The nanobody studied here covers a surface of a Lactobacillaceae cysteine desulfurase where a loop carrying prolines and a phenylalanine lies beside a strand and a helical patch of nonpolar and polar side chains. Nothing was measured: all structures and effects on binding are computed predictions.

Target sequence: MAFEKAVKLLGDTDTYTISSDIKSYALRDLGFTISKRGTYSYEAPLDQKSPFTPAARLKITVSPELDGFKMNTVNQSGTMSVNIFSHDRTAEFTEQLNFILANLIARDVLVKN

Starting binder: EVQLVESGGGLVQPGGSLTLSCAASGFKFGIFQVAWYRQAPGKKRELVAGILTFGRLTYMDSVKGRFTISRDNAKNSVYLQMNSLRAEDTAVYYCATANPNTGVASTENGGDILWGQGTLVTVSS

Modelled complex:
């Protein structure tokens, strides 16, 4: 999967774009970690009732050059994509997704189109 | 070696108050997700309160308005203030966080869970 400038999550109607103002210090402050290859990685649960064994997770990676990203909503193990927008618990998962993405947008990581 | 140590449990009468503490050693809580769980005899361990992603607070319904979770990063500690205690609050209380040493690709919100040893709270009725 290649880094993209814009991503739409499985089943979502909104598109998110990597911000031209993105800064590495903001990624670190938000809890992104850096891989051995310089990729920034982030995961967060979308399931507030089971935060350590969440039914759905948000995964984000940002390129070392800060010019592209990947974003996906995945199952508990992080191995398969989950359509949280058609899920039985969609109201709960999408509310938490929007909260997380609003924080990333506030720190100039992403822009919502 | 990383660990969590709970303290502050004890015997209290209904309507009373206790403050539980959870101290981390070998790592800093920082922005890591942290929660209190409890387990009464014969019951499954259940989430009581948590400080989750970006500081968002969660509470189980039966403790809302009575319990307050907080974190003091200067003391590297997390607290559970328990007020208006009831007999049904009797349990062993555990502090939990994502294990910072696992190296799992998951962030502070995933991977292995680090548990404390537990502290017993008994509410006499």
């Amino acid at each position: 999967m290649a880094f993209e400038k814009a991503v739409k999550l499985l089943g979502d109607t909104d598109t998110y774009t990597i911000s031209s103002d993105i800064k590495s210090y903001a990624l670190r402050d938000l809890g992104f970690t850096i891989s051995k290859r310089g990729t920034y990685s982030y995961e967060a649960p979308l399931d507030q009732k089971s935060p350590f064994t969440p039914a759905a997770r948000l995964k984000i990676t940002v390129s070392p050059e800060l010019d592209g990203f990947k974003m996906n909503t995945v199952n508990q193990s992080g191995t398969m994509s989950v359509n949280i927008f058609s899920h039985d618990r969609t109201a709960e998962f999408t509310e938490q997704l929007n909260f997380i993405l609003a924080n990333l947008i506030a720190r100039d990581v992403l822009v919502k189109n | 070696e990383v660990q969590l140590v709970e303290s502050g449990g004890g015997l209290v009468q209904p309507g009373g108050s206790l403050t539980l503490s959870c101290a981390a050693s070998g790592f800093k809580f920082g922005i890591f997700q942290v929660a209190w769980y409890r387990q009464a005899p014969g019951k499954k361990r259940e989430l009581v309160a948590g400080i989750l992603t970006f500081g968002r607070l969660t509470y189980m319904d039966s403790v809302k308005g009575r319990f307050t979770i907080s974190r003091d990063n200067a003391k590297n500690s997390v607290y559970l203030q328990m007020n208006s205690l009831r007999a049904e609050d009797t349990a062993v209380y555990y502090c939990a966080t994502a294990n910072p040493n696992t190296g799992v690709a998951s962030t502070e919100n995933g991977g292995d869970i680090l548990w404390g040893q537990g502290t017993l709270v008994t509410v006499s009725s």

Residues are numbered sequentially along each chain, not by an antibody scheme. All mutations are in the binder, and each mutant is made from the best design so far.

What does T107N do in CDR3? Predicted affinity is essentially unchanged, so the starting design stays. Threonine grazes target E43 and asparagine grazes target R57, leaving the position peripheral. Binder E108 also comes against the similarly charged target E43.

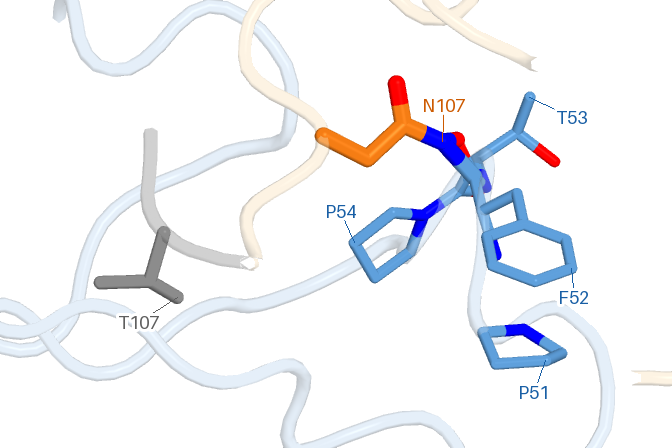
T107N near target P51, F52 and P54, with the old binder laid onto the new pose (old side chain gray, new orange, target residues blue). Only one of the repeated predictions is pictured each time, with dashes for its possible hydrogen bonds; the text goes by what most predictions agree on, which may be fewer bonds.

How does a mutant with Q33Y in CDR1, R56I in CDR2 and T107R fare? It is predicted to bind far more weakly and is dropped. No reliable pose emerges, but isoleucine cannot reproduce arginine's salt bridge to target E95 or hydrogen bond to Q96. Tyrosine may also crowd target P45 and F52, where glutamine rested.

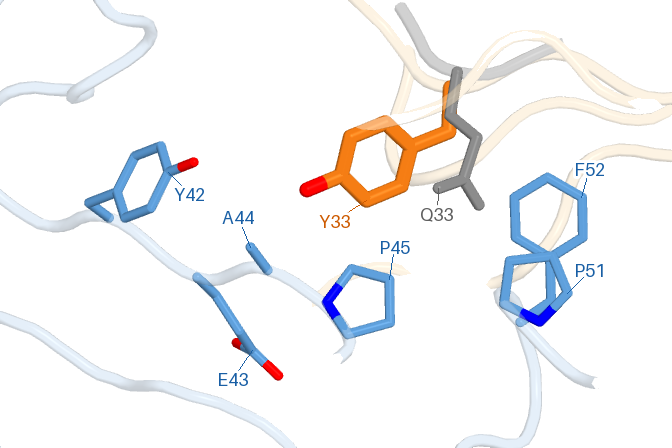
Q33Y beside target P45, P51 and F52.

What about Q33P, T53P and T102G, one in each CDR? They are predicted to be tolerated, without gain, and are not kept. As the pose shifts, position 33 retains target F52 but loses P45, while position 53 trades target I100 for P45. Position 102 has no lasting contact either way.

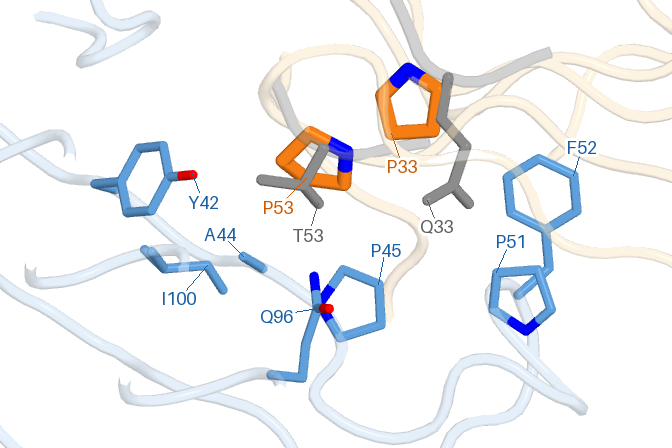
T53P and Q33P with target P45, F52 and I100.

Can the base of CDR3 take T97Q? This mutation is predicted to be very damaging and is discarded. Threonine only brushes target F52, and the mutant cannot be placed with confidence, so contacts do not explain the loss. The longer glutamine might disturb the loop's footing.

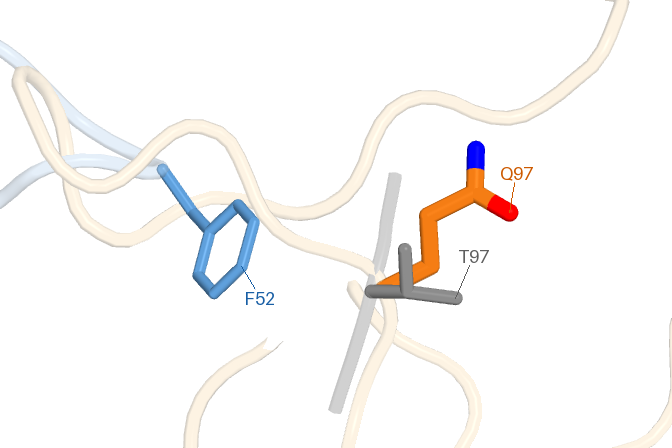
T97Q near target F52, with the mutant laid onto the earlier pose.

What follows from R56Y with S106T in CDR3? The pair is expected to enhance affinity and gives the new best design so far. Tyrosine replaces the salt bridge to target E95 with a hydrogen bond and lies against target Q48, Q96 and F99. A ring tipped with a hydroxyl plausibly suits this partly polar surface. However, threonine 106 also gains contact with target P45 and P54, and binder T107 forms a backbone hydrogen bond with target F52, so the credit cannot be divided.

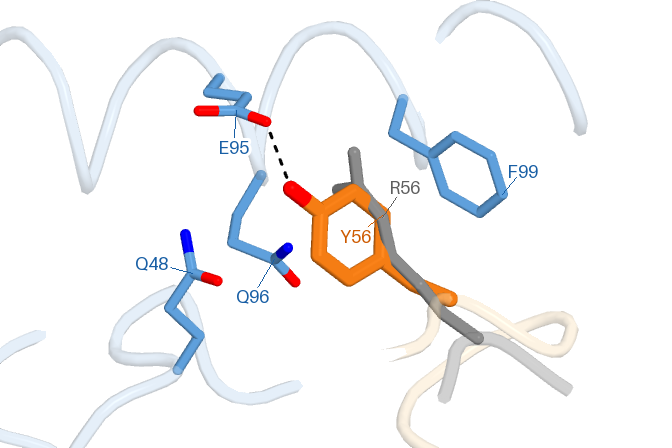
R56Y among target Q48, E95, Q96 and F99.

Does T53A with A98R in CDR3 make a difference? Predicted affinity hardly moves, and neither is retained. Alanine 53 keeps target I100 but loses A44. Where alanine 98 only grazed target F52, arginine rests against it and hydrogen-bonds to its backbone. The pose shifts and binder T107 loses its own bond there, perhaps offsetting the gain.

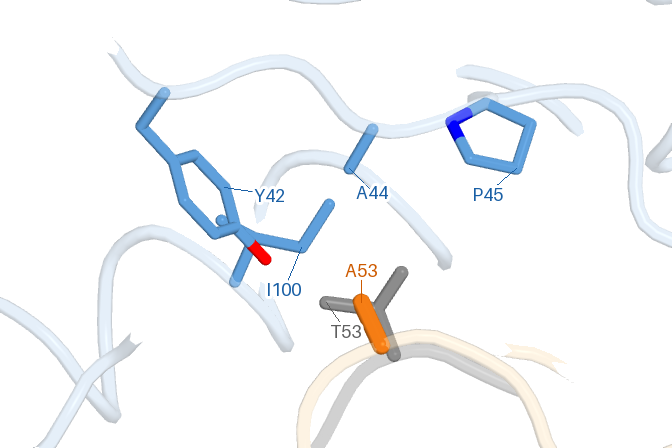
T53A beside target A44 and I100.

What happens with V34Y in CDR1, F54L in CDR2 and A96L in CDR3? The mutant is predicted to bind much more weakly and is set aside. Binder F54 nestles among target L30, Y42, F99, I100, N103 and L104, and leucine no longer reaches Y42 or L104. Poorer filling of this largely hydrophobic pocket is a plausible cause. Tyrosine 34, without lasting target contact, and leucine 96, now against target F52, could also contribute.

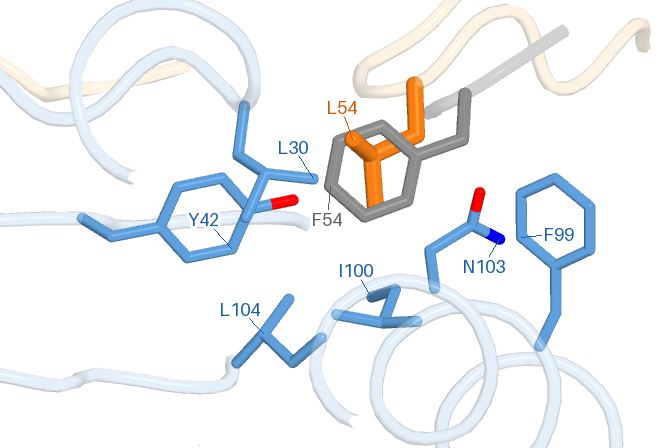
F54L among target L30, Y42, F99, I100, N103 and L104.

And T53M with F54I? Predicted affinity is far lower, and both are dropped. Methionine keeps target A44 but loses I100, while isoleucine loses target L30, Y42 and L104. This suggests that hydrophobicity alone cannot replace a broad aromatic ring, although methionine may share the blame.

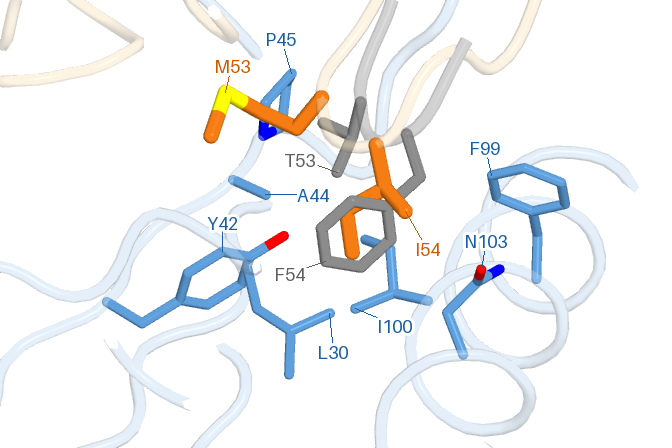
F54I and T53M with target L30, Y42, A44 and I100.

What does F54K do alone? It is predicted to destabilize the complex severely, so phenylalanine stays. The mutant has no dependable pose, but removing the ring and bringing a charge into a nonpolar pocket would both be expected to cost affinity.

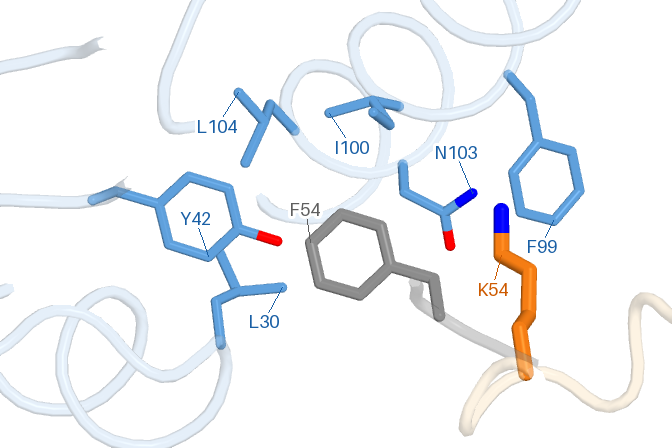
F54K laid onto the earlier pose, near target L30, F99, I100 and L104.

How does T53P behave alongside T107F? Together they are expected to reduce affinity sharply and are not kept. Proline exchanges target I100 for P45, and phenylalanine touches target F52 without threonine's backbone hydrogen bond. Binder E108 also nears target E43, a like charge. T53P was tolerated in another combination, which casts suspicion on T107F or the pairing without settling the cause.

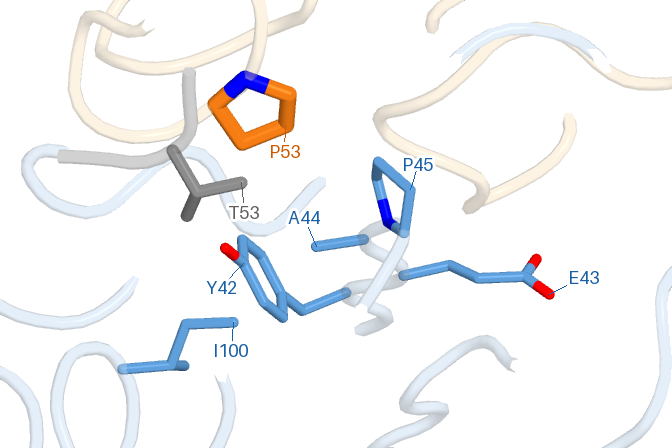
T53P near target A44, P45 and I100.

What comes of Y56V with A96E and E108Y in CDR3? This mutant is predicted to bind far more weakly and is abandoned. Its pose is uncertain, leaving only the old contacts as clues. Valine cannot make tyrosine's hydrogen bond to target E95, glutamate 96 brings a charge near target F52, and tyrosine 108 cannot keep a salt bridge to target R57.

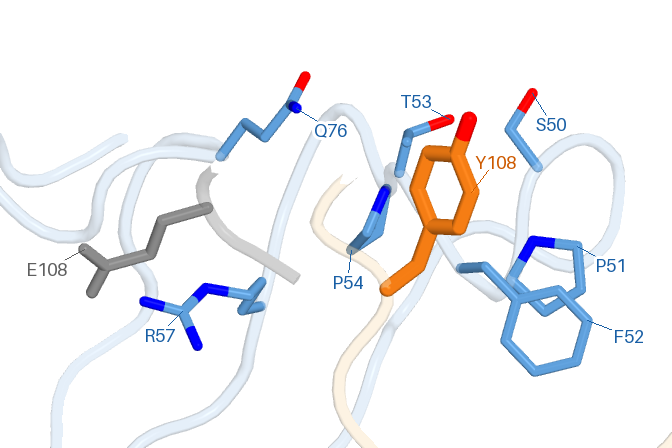
E108Y laid onto the earlier pose, near target P54, R57 and Q76.

What if Q33I and T107S accompany the reversal Y56R? Predicted affinity stays about level, so the best design so far stands. Isoleucine adds target F52 to glutamine's contact with P45, and arginine restores the salt bridge to target E95. Serine lacks the backbone bond to target F52, and binder T58 loses its hydrogen bond to target Q48. Gains and losses may cancel.

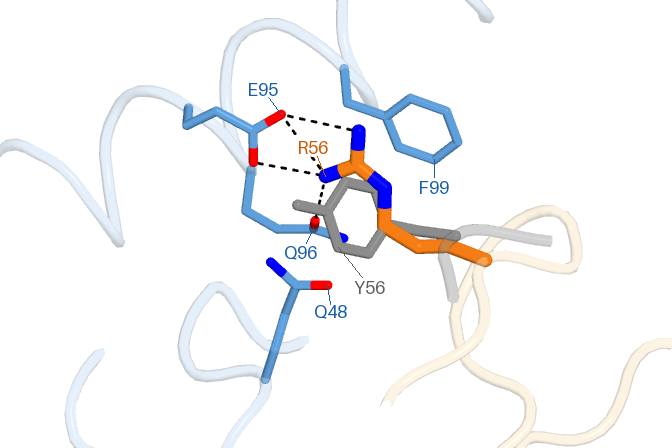
Y56R with target Q48, E95, Q96 and F99.

What does Q33I do by itself? The mutant is predicted to bind more tightly and becomes the best design so far. Isoleucine spans target P45 and F52, whose nonpolar rings probably suit it better than they suit glutamine's amide. Binder A96 also settles against target F52. The gain comes despite the loss of binder T107's backbone bond, so that bond appears dispensable.

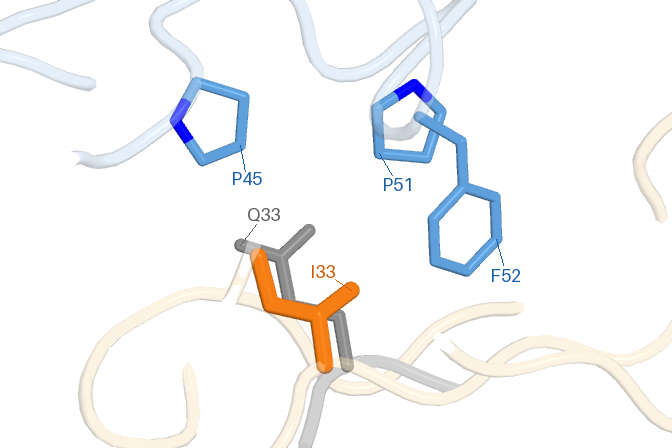
Q33I beside target P45, P51 and F52.

Do T107N and N109P in CDR3 matter? They are predicted to be tolerated but bring no advantage, and are left behind. Neither original residue holds a steady contact in this design. Proline now meets target R57 and Q76, showing that added contact need not raise predicted affinity.

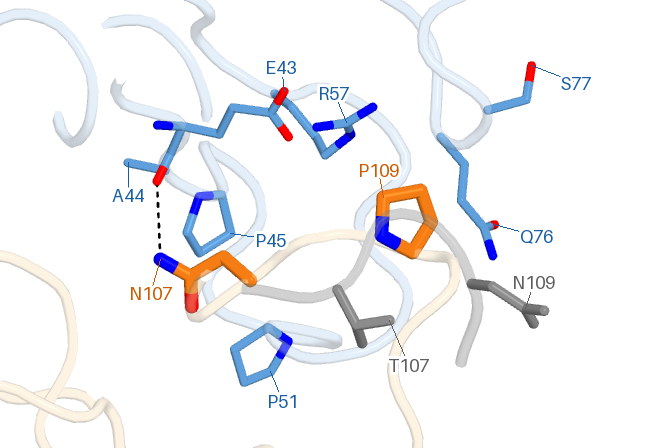
T107N and N109P near target E43, R57 and Q76.

How about T107N with V104T, also in CDR3? Predicted binding is much the same, and neither is adopted. Position 104 has no lasting contact before or after, and asparagine only skims target R57, so little changes at the interface.

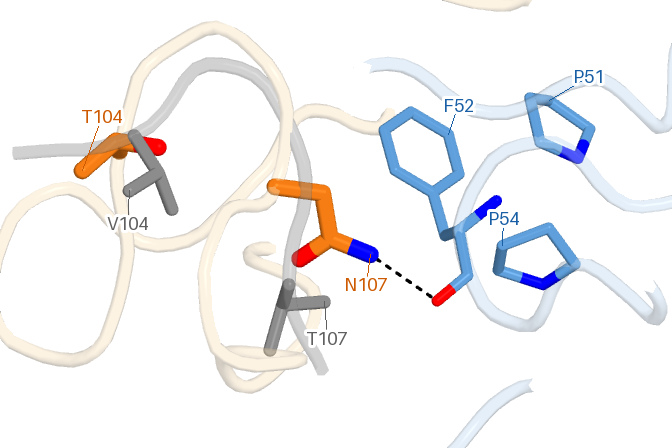
T107N and V104T with target P51, F52 and P54.

What is the effect of T53A alone? It is predicted to be neutral, and threonine remains. Alanine keeps target I100 while giving up A44, suggesting that neither the lost contact nor threonine's hydroxyl contributes much.

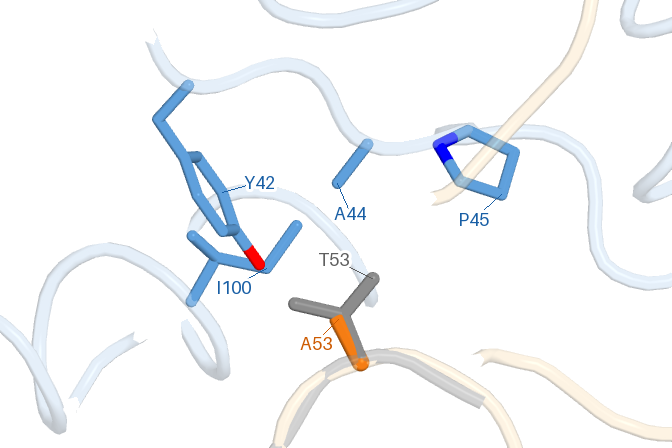
T53A near target Y42, A44, P45 and I100.

And V34I with T53S? Predicted affinity again holds steady, so neither is carried forward. Serine, like alanine, touches target I100 but not A44. Isoleucine 34 loses only valine's faint contact with target F52.

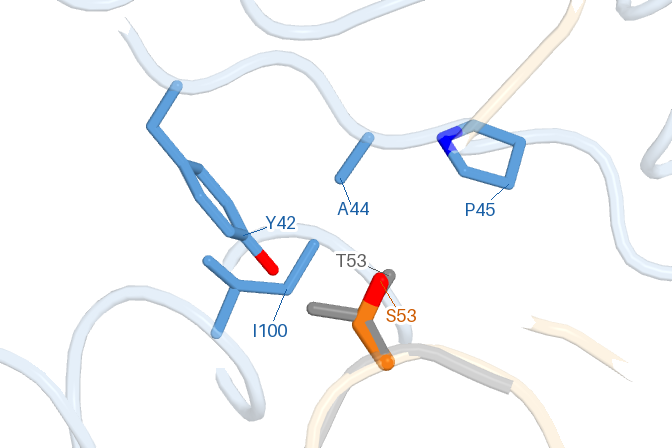
T53S beside target A44 and I100.

What do I33Y, A96V and, late in CDR3, I113M do together? They are predicted to destabilize the complex greatly and are rejected. Each position still touches target F52, and tyrosine keeps target P45, so lost contacts do not explain the result. Extra bulk around one ring may spoil the fit, but no mutation is isolated.

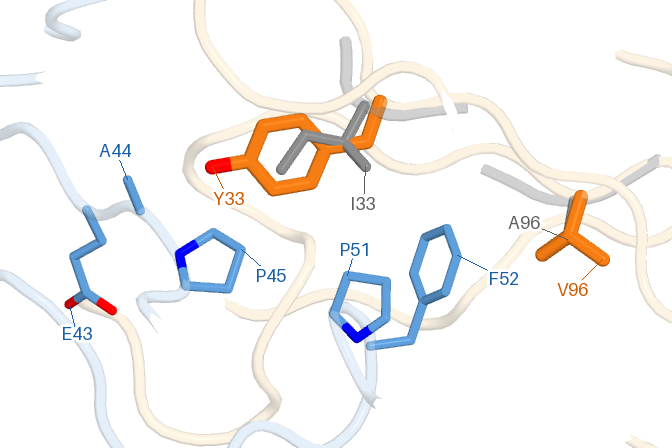
I33Y and A96V around target P45 and F52.

What results from A98R, T106S and E108G, all in CDR3? The combination is predicted to be advantageous and is kept. Arginine retains alanine's contact with target F52 and adds a hydrogen bond to its backbone. Serine 106 grazes target T33 instead of R57, and glycine 108 gives up a faint contact with target Q76. The pose shifts, bringing binder V104 onto target T33 and binder T107 onto target G31. Glycine's flexibility may allow this rearrangement. Since A98R brought no gain in its earlier pairing, it cannot take sole credit.

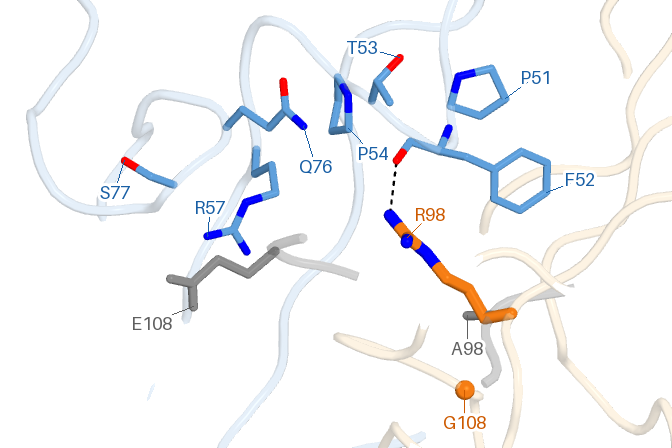
A98R and E108G near target F52, R57 and Q76.

This mutant is the best design overall and is predicted to bind far more tightly than the start. It carries Q33I, R56Y, A98R and E108G, with position 106 back to serine.

Final binder: EVQLVESGGGLVQPGGSLTLSCAASGFKFGIFIVAWYRQAPGKKRELVAGILTFGYLTYMDSVKGRFTISRDNAKNSVYLQMNSLRAEDTAVYYCATRNPNTGVASTGNGGDILWGQGTLVTVSS

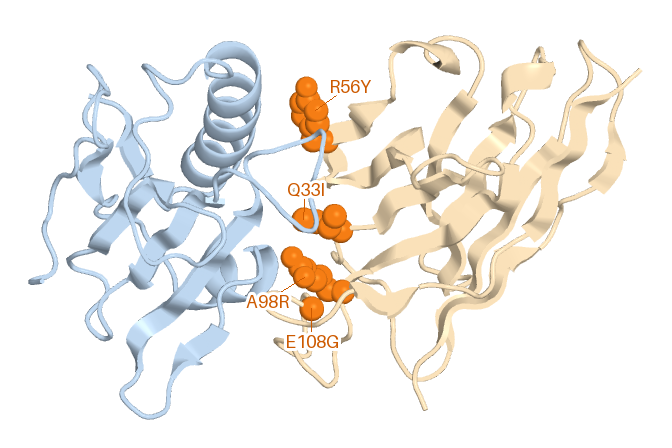
The final complex, with the target pale blue, the binder pale orange and side chains that differ from the start as orange spheres.

The predictions favor an interface built around two phenylalanines, one from each partner. Binder F54 fills the pocket lined by target L30, Y42, F99, I100, N103 and L104. Target F52 is in turn enclosed by binder I33, A35, framework Y37, A96, R98 and I113. Here a medium-sized nonpolar residue is favored at 33, and arginine at 98 can reach the target backbone, with a benefit seen only alongside serine 106 and glycine 108. At 56, the leading designs carry tyrosine, which combines packing with a hydrogen bond to target E95. Small side chains suffice at 53, and modest polar swaps at 104 and 107 change little.

The clearest things to avoid are lysine at 54 and glutamine at 97, each predicted to be very damaging alone. Aliphatic replacements at 54 or 56, tyrosine at 33, anything larger than alanine at 96 and bulky residues at 107 are also suspect, though that evidence comes only from combined mutations.